Engineer: The target is a DUF2642 domain-containing protein from Paenibacillus albiflavus.

Target sequence: MLKRHVTLQQAAVDGKKLHIICKDRRTVIGVAERYEDGYVKIRHNDRVTYILFTDIDKIYNIKQKPY

Starting antibody Fv, numbered sequentially along each chain: VH: QVQLPESGPRLVKPSETLSLTCSVSGESISSGNYEWTWIRQHPGKGLEWIGNIYYNGNTEYSPSLKTRLTISIDTSKNQFYLRLNSATAADTAVYYCARENLNDDGVDVPNYGMDVWGQGTTVTVSS VL: DIVMTQSPLSLPVTPGEPASISCRSSQSHPYPNVLLPVDWYLQKPGQSPQLLIYLIEYRYSGVPDRFSGSGSGTYFTLKISRVEAEDVGVYYCMQGLENPYTFGQGTKVEIK

The two are predicted to dock like this:
Amino acid sequence: MLKRHVTLQQAAVDGKKLHIICKDRRTVIGVAERYEDGYVKIRHNDRVTYILFTDIDKIYNIKQKPY
Amino acid sequence: QVQLPESGPRLVKPSETLSLTCSVSGESISSGNYEWTWIRQHPGKGLEWIGNIYYNGNTEYSPSLKTRLTISIDTSKNQFYLRLNSATAADTAVYYCARENLNDDGVDVPNYGMDVWGQGTTVTVSS
Amino acid sequence: DIVMTQSPLSLPVTPGEPASISCRSSQSHPYPNVLLPVDWYLQKPGQSPQLLIYLIEYRYSGVPDRFSGSGSGTYFTLKISRVEAEDVGVYYCMQGLENPYTFGQGTKVEIK
């Protein structure tokens, strides 16, 4: 639990692109923008998704497009 | 069917520039979902990443080659290019171009990696 | 640089038997519990490399389900549940996290 909070907080600070697999098998892919109150804010294109940290199964860090 | 044939001189003299073309057919090189990549394989050895280019012209180069390396793109010809200056015998290899799939934002079935490769072209650097 | 080290370098197999190839990275992802993006490629004799597995465990389209990938931290494995004659060639792992993107040295799979 503590390590996941630190990981998600660091990923959001660093703006890392994540491929997240949820426990219900949902896949969420995008740039971590904020981690607050147990939710990570993931931006993908013009939309955002908030994921509760306890819903997360796996996290991959993937390559960002070179804008 | 997407194909990535490589072309260019097979023999390059030491100190000269190694120049190759990758011609993309079956799709547009201007897609925002792909990078276009050069890989080489020395005789009897494994694979070495050289560099890549995005359709907007942004590049990444292997640090070991960066000072001699230029990768460029011509979207109107649907081609991208490798130039490696000051060639030496150590540059003798089979050169591949490849398509790297970057598209993962908001897609239901993510794809990553170099999923389409050219047939390879052998370049020998020799007197 | 992240170094990818494969084992074994040579793998003689009998058709119908399982095979396993390992790949070790010199570094893990700096964040706890975040997975390193590792891909697997096969280069059949006389051919260009082809993508088998991406992001450690996902089979590329058209790849038979006898191929599977797993791993975490610094240790990654490609398994072939029942080797077929068409599976011979050199297998490469690759890390896609940071420049320079690096391949393992290859594992030659051949029929004994």

Analyst: Every structure and every effect on binding described here comes from computation rather than experiment.

Engineer: What does heavy p.Pro110Asn + light p.Tyr31Asn do in the first round?

Analyst: Heavy Pro110 rests against target His19 and Ile29. Light Tyr31 lies on target Gln10, Ala11 and Lys16 and hydrogen-bonds to Asp14. Predicted affinity falls sharply, so the starting design remains the current lead. The variant has no reliable pose, but small, polar asparagines probably replace the rings' packing poorly.

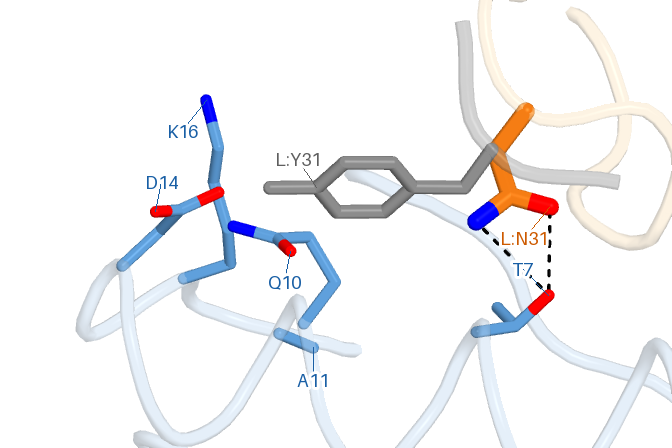
Light p.Tyr31Asn is shown near target Gln10, Asp14 and Lys16, with the old side chain gray, the new one orange and target residues blue. Here and below, any dashes link polar atoms that lie close in one sampled model; some don't hold up in repeat predictions, and the text doesn't count them.

Engineer: What about heavy p.Tyr54Asn + light p.Pro37Ile?

Analyst: Heavy Tyr54 sits against target Pro66, while light Pro37 only grazes target Asn61. Predicted affinity falls, and neither substitution is kept. The new contacts are uncertain. Losing aromatic packing against proline could matter, as could loosening the light-chain loop.

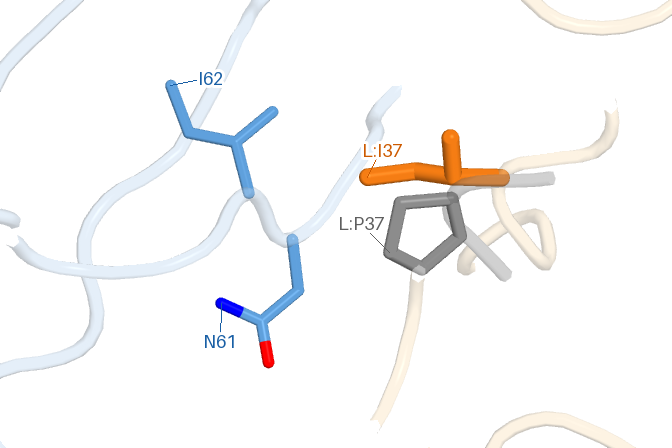
Light p.Pro37Ile appears beside target Asn61 and Ile62.

Engineer: And light p.Leu35Val + light p.Leu55Tyr?

Analyst: Light Leu35 pairs its backbone with target Ile59 and touches Tyr60; light Leu55 contacts target Tyr60 and Ile62. A large fall in predicted affinity leaves the current lead in place. With no dependable placement, I can only suggest that a shorter, branched valine or a bulkier tyrosine fits this strand badly.

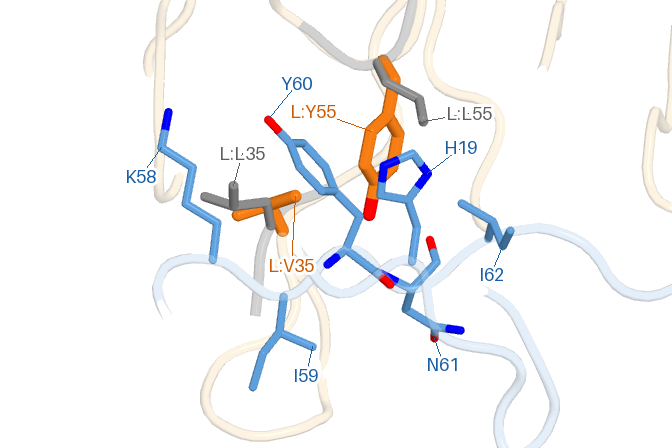
Light p.Leu35Val + light p.Leu55Tyr is overlaid on the earlier pose near target Ile59, Tyr60 and Ile62.

Engineer: How does heavy p.Leu102Glu + light p.Glu57Met fare?

Analyst: Heavy Leu102 leans on target Lys65. Light Glu57 forms a salt bridge with target Lys58 and a hydrogen bond with Tyr60. Predicted affinity falls steeply, and the pair is dropped. The geometry is unresolved, but methionine cannot keep a salt bridge, and glutamate may pack less well than leucine.

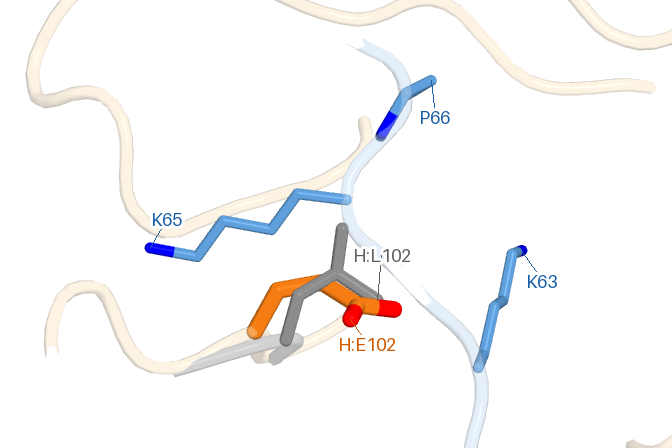
Heavy p.Leu102Glu is laid onto the earlier pose beside target Lys63, Lys65 and Pro66.

Engineer: What happens with light p.Asn33Asp + light p.Leu35Tyr?

Analyst: Light Asn33 just brushes target Lys3 and Ile59, and light Leu35 has its backbone bond to target Ile59 and contact with Tyr60. Predicted affinity rises greatly, making this the current lead. Light Asp33 forms a salt bridge with target Arg4 and hydrogen-bonds to Thr7. Light Tyr35 keeps the backbone bond and covers target Lys58 as well as Tyr60. Elsewhere, heavy Asp105 gains hydrogen bonds to target His44 and Asn45. Charge pairing at the helix and broader packing on the strand may both contribute.

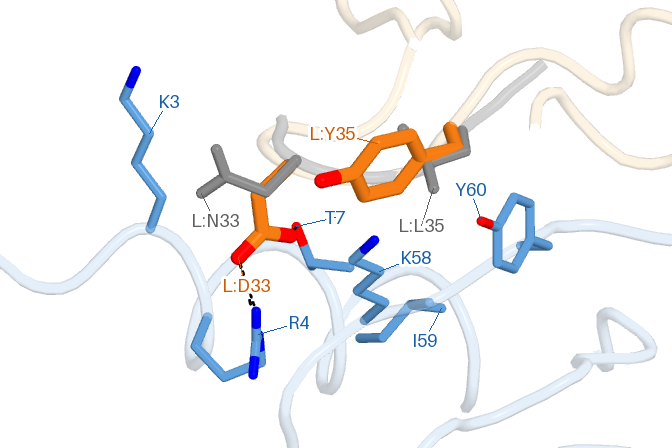
Light p.Asn33Asp + light p.Leu35Tyr is shown with target Arg4, Thr7, Lys58 and Tyr60.

Engineer: What about heavy p.Asp105Ser + light p.Tyr31Asp + light p.Glu57Lys + light p.Tyr101Leu?

Analyst: Heavy Asp105 holds those new hydrogen bonds. Light Tyr31 covers the target helix and bonds to Asp14, light Glu57 engages target Lys58 and Tyr60, and light Tyr101 touches target Lys63. Predicted affinity falls far below the current lead, which stays. No trustworthy pose emerges, though repulsion is plausible: the substitutions would put an acid near target Asp14 and a base near target Lys58.

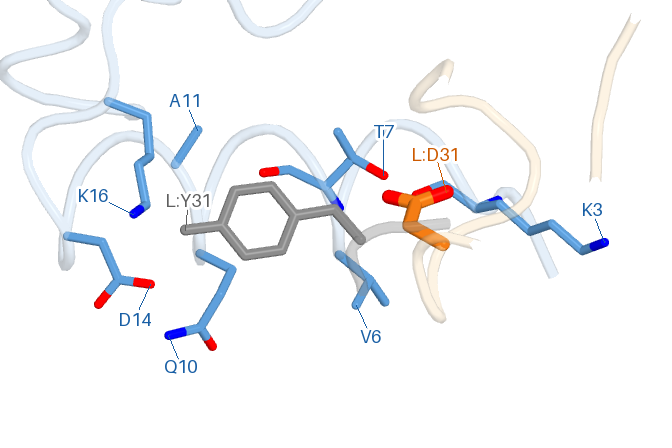
Light p.Tyr31Asp is superimposed on the earlier pose near target Gln10, Asp14 and Lys16.

Engineer: And heavy p.Val107Ser + light p.Ile56Asp?

Analyst: Heavy Val107 has no consistent partner, and light Ile56 touches target Tyr60. Predicted affinity is essentially unchanged, so the current lead stands. Light Asp56 still meets target Tyr60, while heavy Ser107 skims target Ile29 and His44. Heavy Asp108 gains a salt bridge to target Arg47 as heavy Asp105 loses its hydrogen bonds, perhaps an even trade.

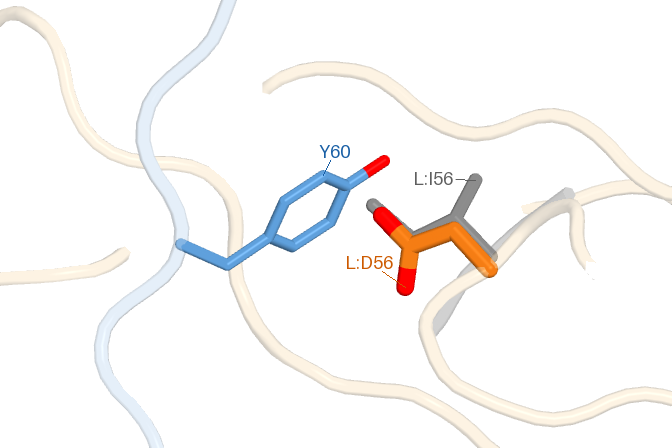
Light p.Ile56Asp is drawn beside target Tyr60.

Engineer: How about heavy p.Asn33Asp + heavy p.Asn103Asp + heavy p.Val107Ser + light p.Ile56Asp?

Analyst: Heavy Asn33 hydrogen-bonds to target Lys65, heavy Asn103 and Val107 lack stable contacts, and light Ile56 meets target Tyr60. Predicted affinity rises, and all four enter the current lead. Heavy Asp33 now forms a salt bridge with target Lys65; heavy Asp103 and Ser107 stay unengaged, and light Asp56 keeps its packing. Since the previous round's pair is neutral alone, the new bridge is a likely contributor, although heavy Asp103 could also help through longer-range attraction.

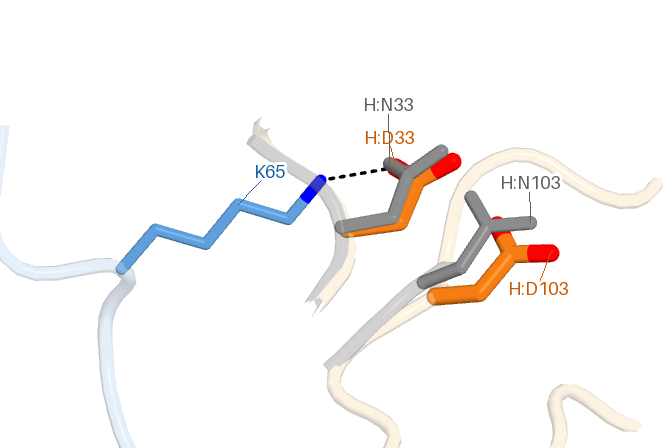
Heavy p.Asn33Asp + heavy p.Asn103Asp appears with target Lys65.

Engineer: What does heavy p.Asp33His + heavy p.Tyr112Asp do?

Analyst: Heavy Asp33 makes that bridge to target Lys65, and heavy Tyr112 lies against target Ile62. The fall in predicted affinity is large, and both are discarded. Neither new residue holds a target contact, so lost charge pairing and lost hydrophobic packing probably share the cost.

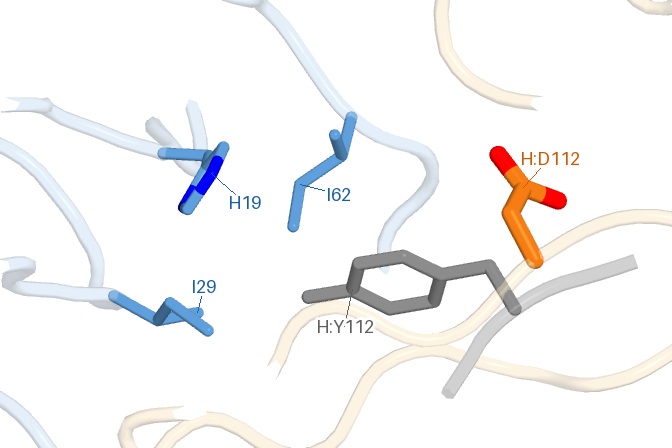
Heavy p.Tyr112Asp is shown near target His19, Ile29 and Ile62.

Engineer: And heavy p.Gly106Ser + light p.Val38Pro?

Analyst: Neither original residue contacts the target consistently. Predicted affinity rises, and this becomes the current lead. The replacements make no steady contacts either, so direct interactions do not explain it. Elsewhere, heavy Asp105 gains a salt bridge to target Lys65 and heavy Tyr112 bonds to the backbone of target Lys63, while heavy Pro110 leaves target His19. Both substitutions restrict backbone freedom, which might favor useful loop shapes.

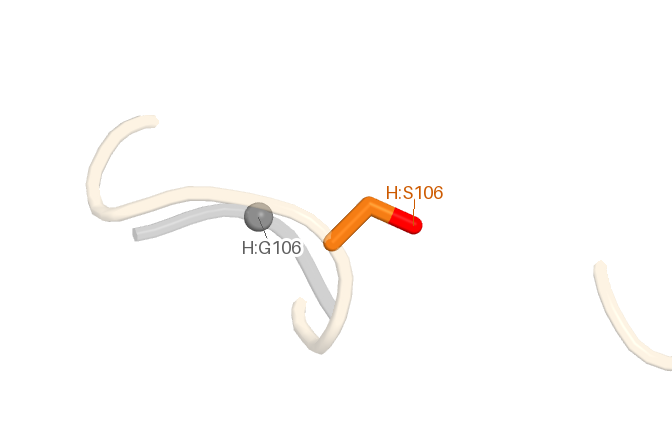
Heavy p.Gly106Ser is shown with the old binder laid onto the new pose.

Engineer: What comes of heavy p.Asn58Met + heavy p.Asp104Glu?

Analyst: Heavy Asn58 hydrogen-bonds to the backbone of target Pro66 and Tyr67; heavy Asp104 pairs with target Lys17. Predicted affinity falls, so the current lead holds. Heavy Met58 merely packs against those residues. Heavy Glu104 keeps the salt bridge and adds a backbone bond to target His44, but heavy Asp105 loses target Lys65. The lost polar contacts seem to outweigh the gains.

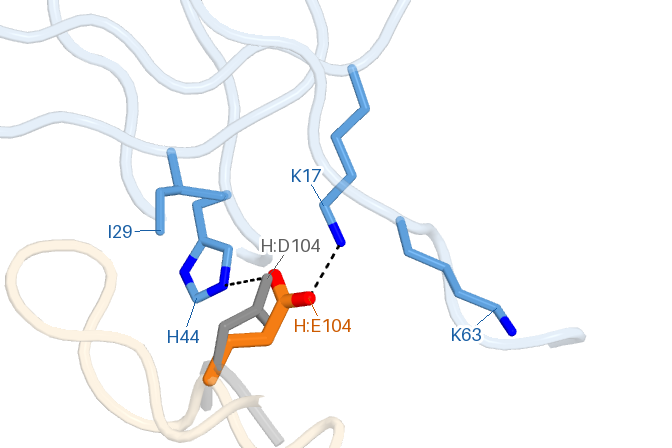
Heavy p.Asp104Glu appears near target Lys17, Ile29 and His44.

Engineer: How does heavy p.Asp104Phe + light p.Pro32Leu compare?

Analyst: Heavy Asp104 bridges to target Lys17, and light Pro32 touches target Lys3. Predicted affinity falls markedly, and neither carries forward. Heavy Phe104 lies against target Lys17, Ile29 and Ile62, while light Leu32 contacts target Ile59 and Asn61 instead. Heavy Leu102 also loses its packing. Added hydrophobic contact apparently cannot repay the missing bridge and disturbed loops.

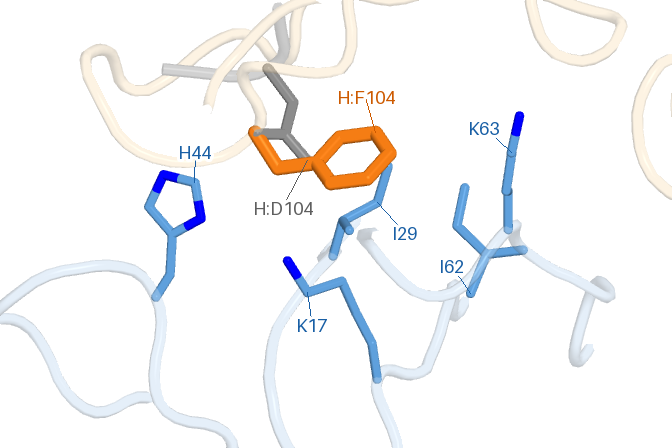
Heavy p.Asp104Phe is drawn with target Lys17, Ile29 and Ile62.

Engineer: What about heavy p.Asn58Val + light p.Asp33Trp?

Analyst: Heavy Asn58 bonds to the target backbone at Pro66 and Tyr67. Light Asp33 contacts target Lys3 and Thr7 and bridges to Arg4. Predicted affinity falls a long way, leaving the current lead unchanged. Heavy Val58 only touches target Pro66, and light Trp33 rests on target Lys3 and Arg4. Both trade polar bonds for packing, the probable cost.

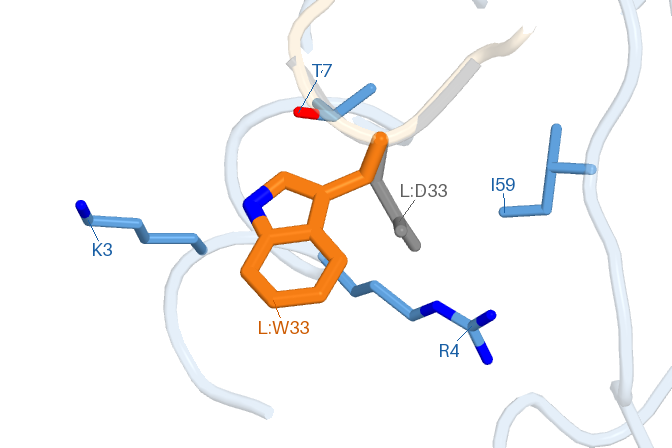
Light p.Asp33Trp is shown beside target Lys3, Arg4 and Thr7.

Engineer: And heavy p.Asp104Glu + light p.Tyr31Asp?

Analyst: Heavy Asp104 pairs with target Lys17. Light Tyr31 spans target Thr7, Gln10, Ala11 and Lys16 and bonds to Asp14. There is a steep fall in predicted affinity, and the pair is set aside. Heavy Glu104 retains its bridge and reaches target His44, but light Asp31 keeps only target Thr7. Losing the ring looks important, though this round does not isolate it.

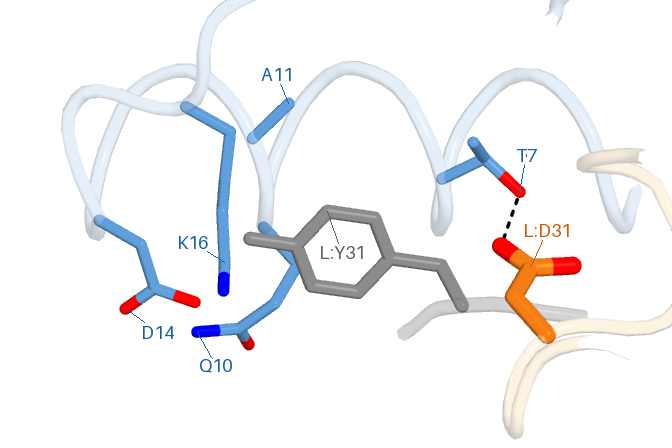
Light p.Tyr31Asp appears with target Thr7, Ala11 and Asp14.

Engineer: What happens with light p.Asp33Gln + light p.Gly96Gln?

Analyst: Light Asp33 sits among target Lys3, Arg4 and Thr7, and light Gly96 scarcely reaches target Lys63. Predicted affinity falls heavily, so the current lead remains. Light Gln33 keeps just a hydrogen bond to target Arg4, while light Gln96 stays marginal. This suggests that a neutral amide cannot replace the acid facing that arginine.

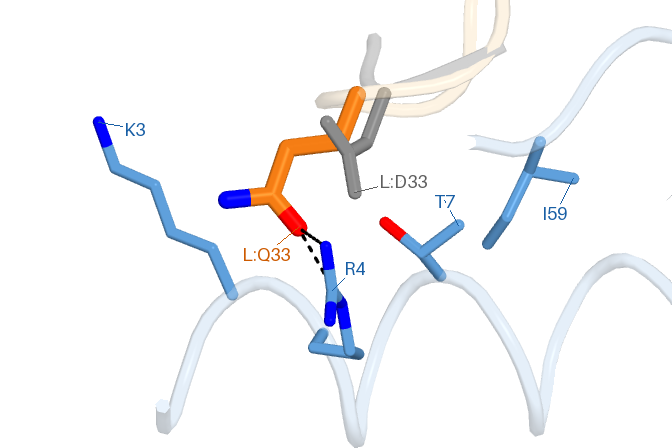
Light p.Asp33Gln is drawn near target Lys3, Arg4 and Thr7.

Engineer: How about heavy p.Leu102Trp + light p.Leu36Tyr?

Analyst: Heavy Leu102 contacts target Lys63 and Lys65, and light Leu36 meets target Asn61. Predicted affinity falls, and both leucines stay. Heavy Trp102 spreads from target Lys63 to Pro66, while light Tyr36 keeps the same partner. However, heavy Glu100 loses its salt bridge to target Lys63, so the added bulk may displace more valuable contacts.

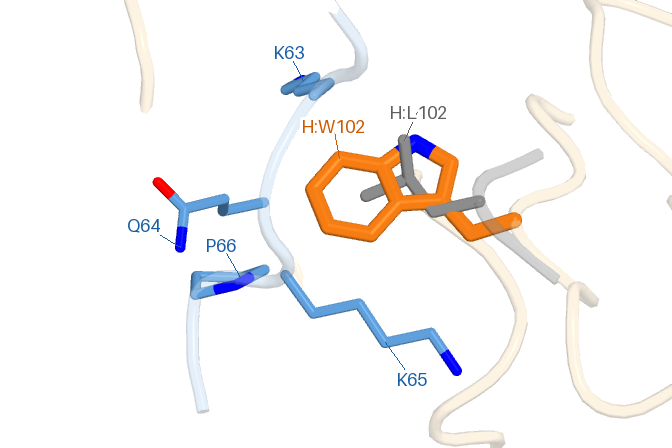
Heavy p.Leu102Trp is shown with target Lys63, Gln64, Lys65 and Pro66.

Engineer: And heavy p.Asn52Thr + light p.Tyr35Leu?

Analyst: Heavy Asn52 grazes target Lys63. Light Tyr35 pairs its backbone with target Ile59 and Asn61 and leans on Tyr60. Predicted affinity falls sharply, and neither is adopted. Heavy Thr52 has no lasting contact, yet light Leu35 keeps the tyrosine's partners, so local contacts explain little. Hydrogen bonds lost at heavy Asn58 and light His29 hint at a wider shift.

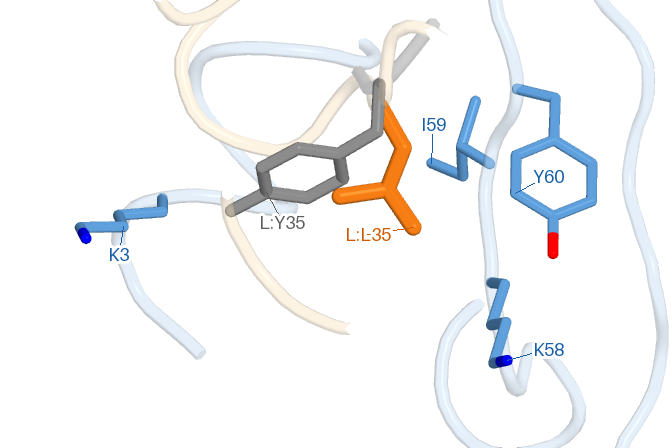
Light p.Tyr35Leu appears beside target Lys58, Ile59 and Tyr60.

Engineer: What does light p.Tyr31Gln + light p.Val34Trp do?

Analyst: Light Tyr31 covers the target helix and bonds to Asp14; light Val34 contacts target Ile59, Tyr60 and Asn61. Predicted affinity falls greatly, and the current lead is retained. Light Gln31 hardly reaches target Thr7, while light Trp34 meets target Thr7, Ala11, Lys16, Leu18 and Asn61. Tryptophan seems to occupy part of the tyrosine's site without making up for it.

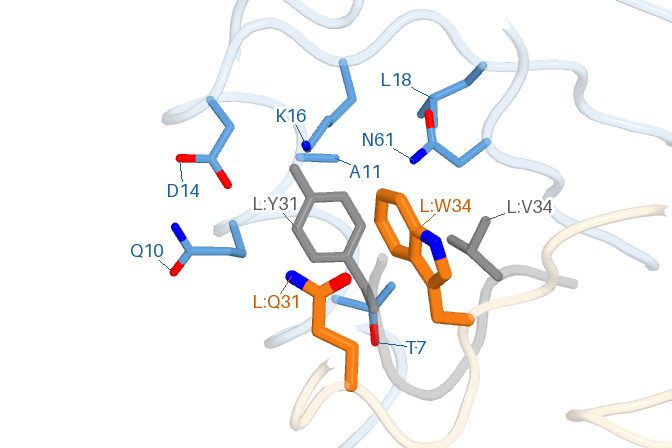
Light p.Tyr31Gln + light p.Val34Trp is shown with target Thr7, Asp14, Leu18 and Asn61.

Engineer: Which design is best overall?

Analyst: The current lead, from round ten, with predicted affinity far above the start. Its heavy chain carries p.Asn33Asp + p.Asn103Asp + p.Gly106Ser + p.Val107Ser, and its light chain p.Asn33Asp + p.Leu35Tyr + p.Val38Pro + p.Ile56Asp.

Final sequence: VH: QVQLPESGPRLVKPSETLSLTCSVSGESISSGDYEWTWIRQHPGKGLEWIGNIYYNGNTEYSPSLKTRLTISIDTSKNQFYLRLNSATAADTAVYYCARENLDDDSSDVPNYGMDVWGQGTTVTVSS VL: DIVMTQSPLSLPVTPGEPASISCRSSQSHPYPDVYLPPDWYLQKPGQSPQLLIYLDEYRYSGVPDRFSGSGSGTYFTLKISRVEAEDVGVYYCMQGLENPYTFGQGTKVEIK

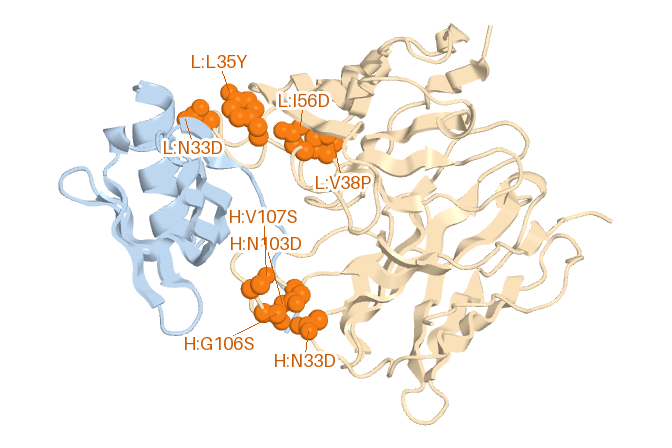
The whole final complex shows the target in pale blue, the binder in pale orange and side chains differing from the start as orange spheres.

Engineer: What does this target want from a binder?

Analyst: The predictions favor acids facing its basic residues: light Asp33 at target Arg4, heavy Asp104 at target Lys17, heavy Asp33 and Asp105 at target Lys65, and heavy Glu35, Glu60 and Glu100 around target Lys63. They also favor light Tyr31 on the helix, compact light Val34 and aromatic light Tyr35 along the strand, heavy Tyr112 on target Ile62, and the amide of heavy Asn58 against the target's terminal backbone. Heavy Ser106 and light Pro38 may help shape the loops.

Because the substitutions come in groups, each preference is an inference. Overall, the predictions argue against shrinking those tyrosines, removing paired acids, placing like charges together, or trading polar bonds for hydrophobic bulk.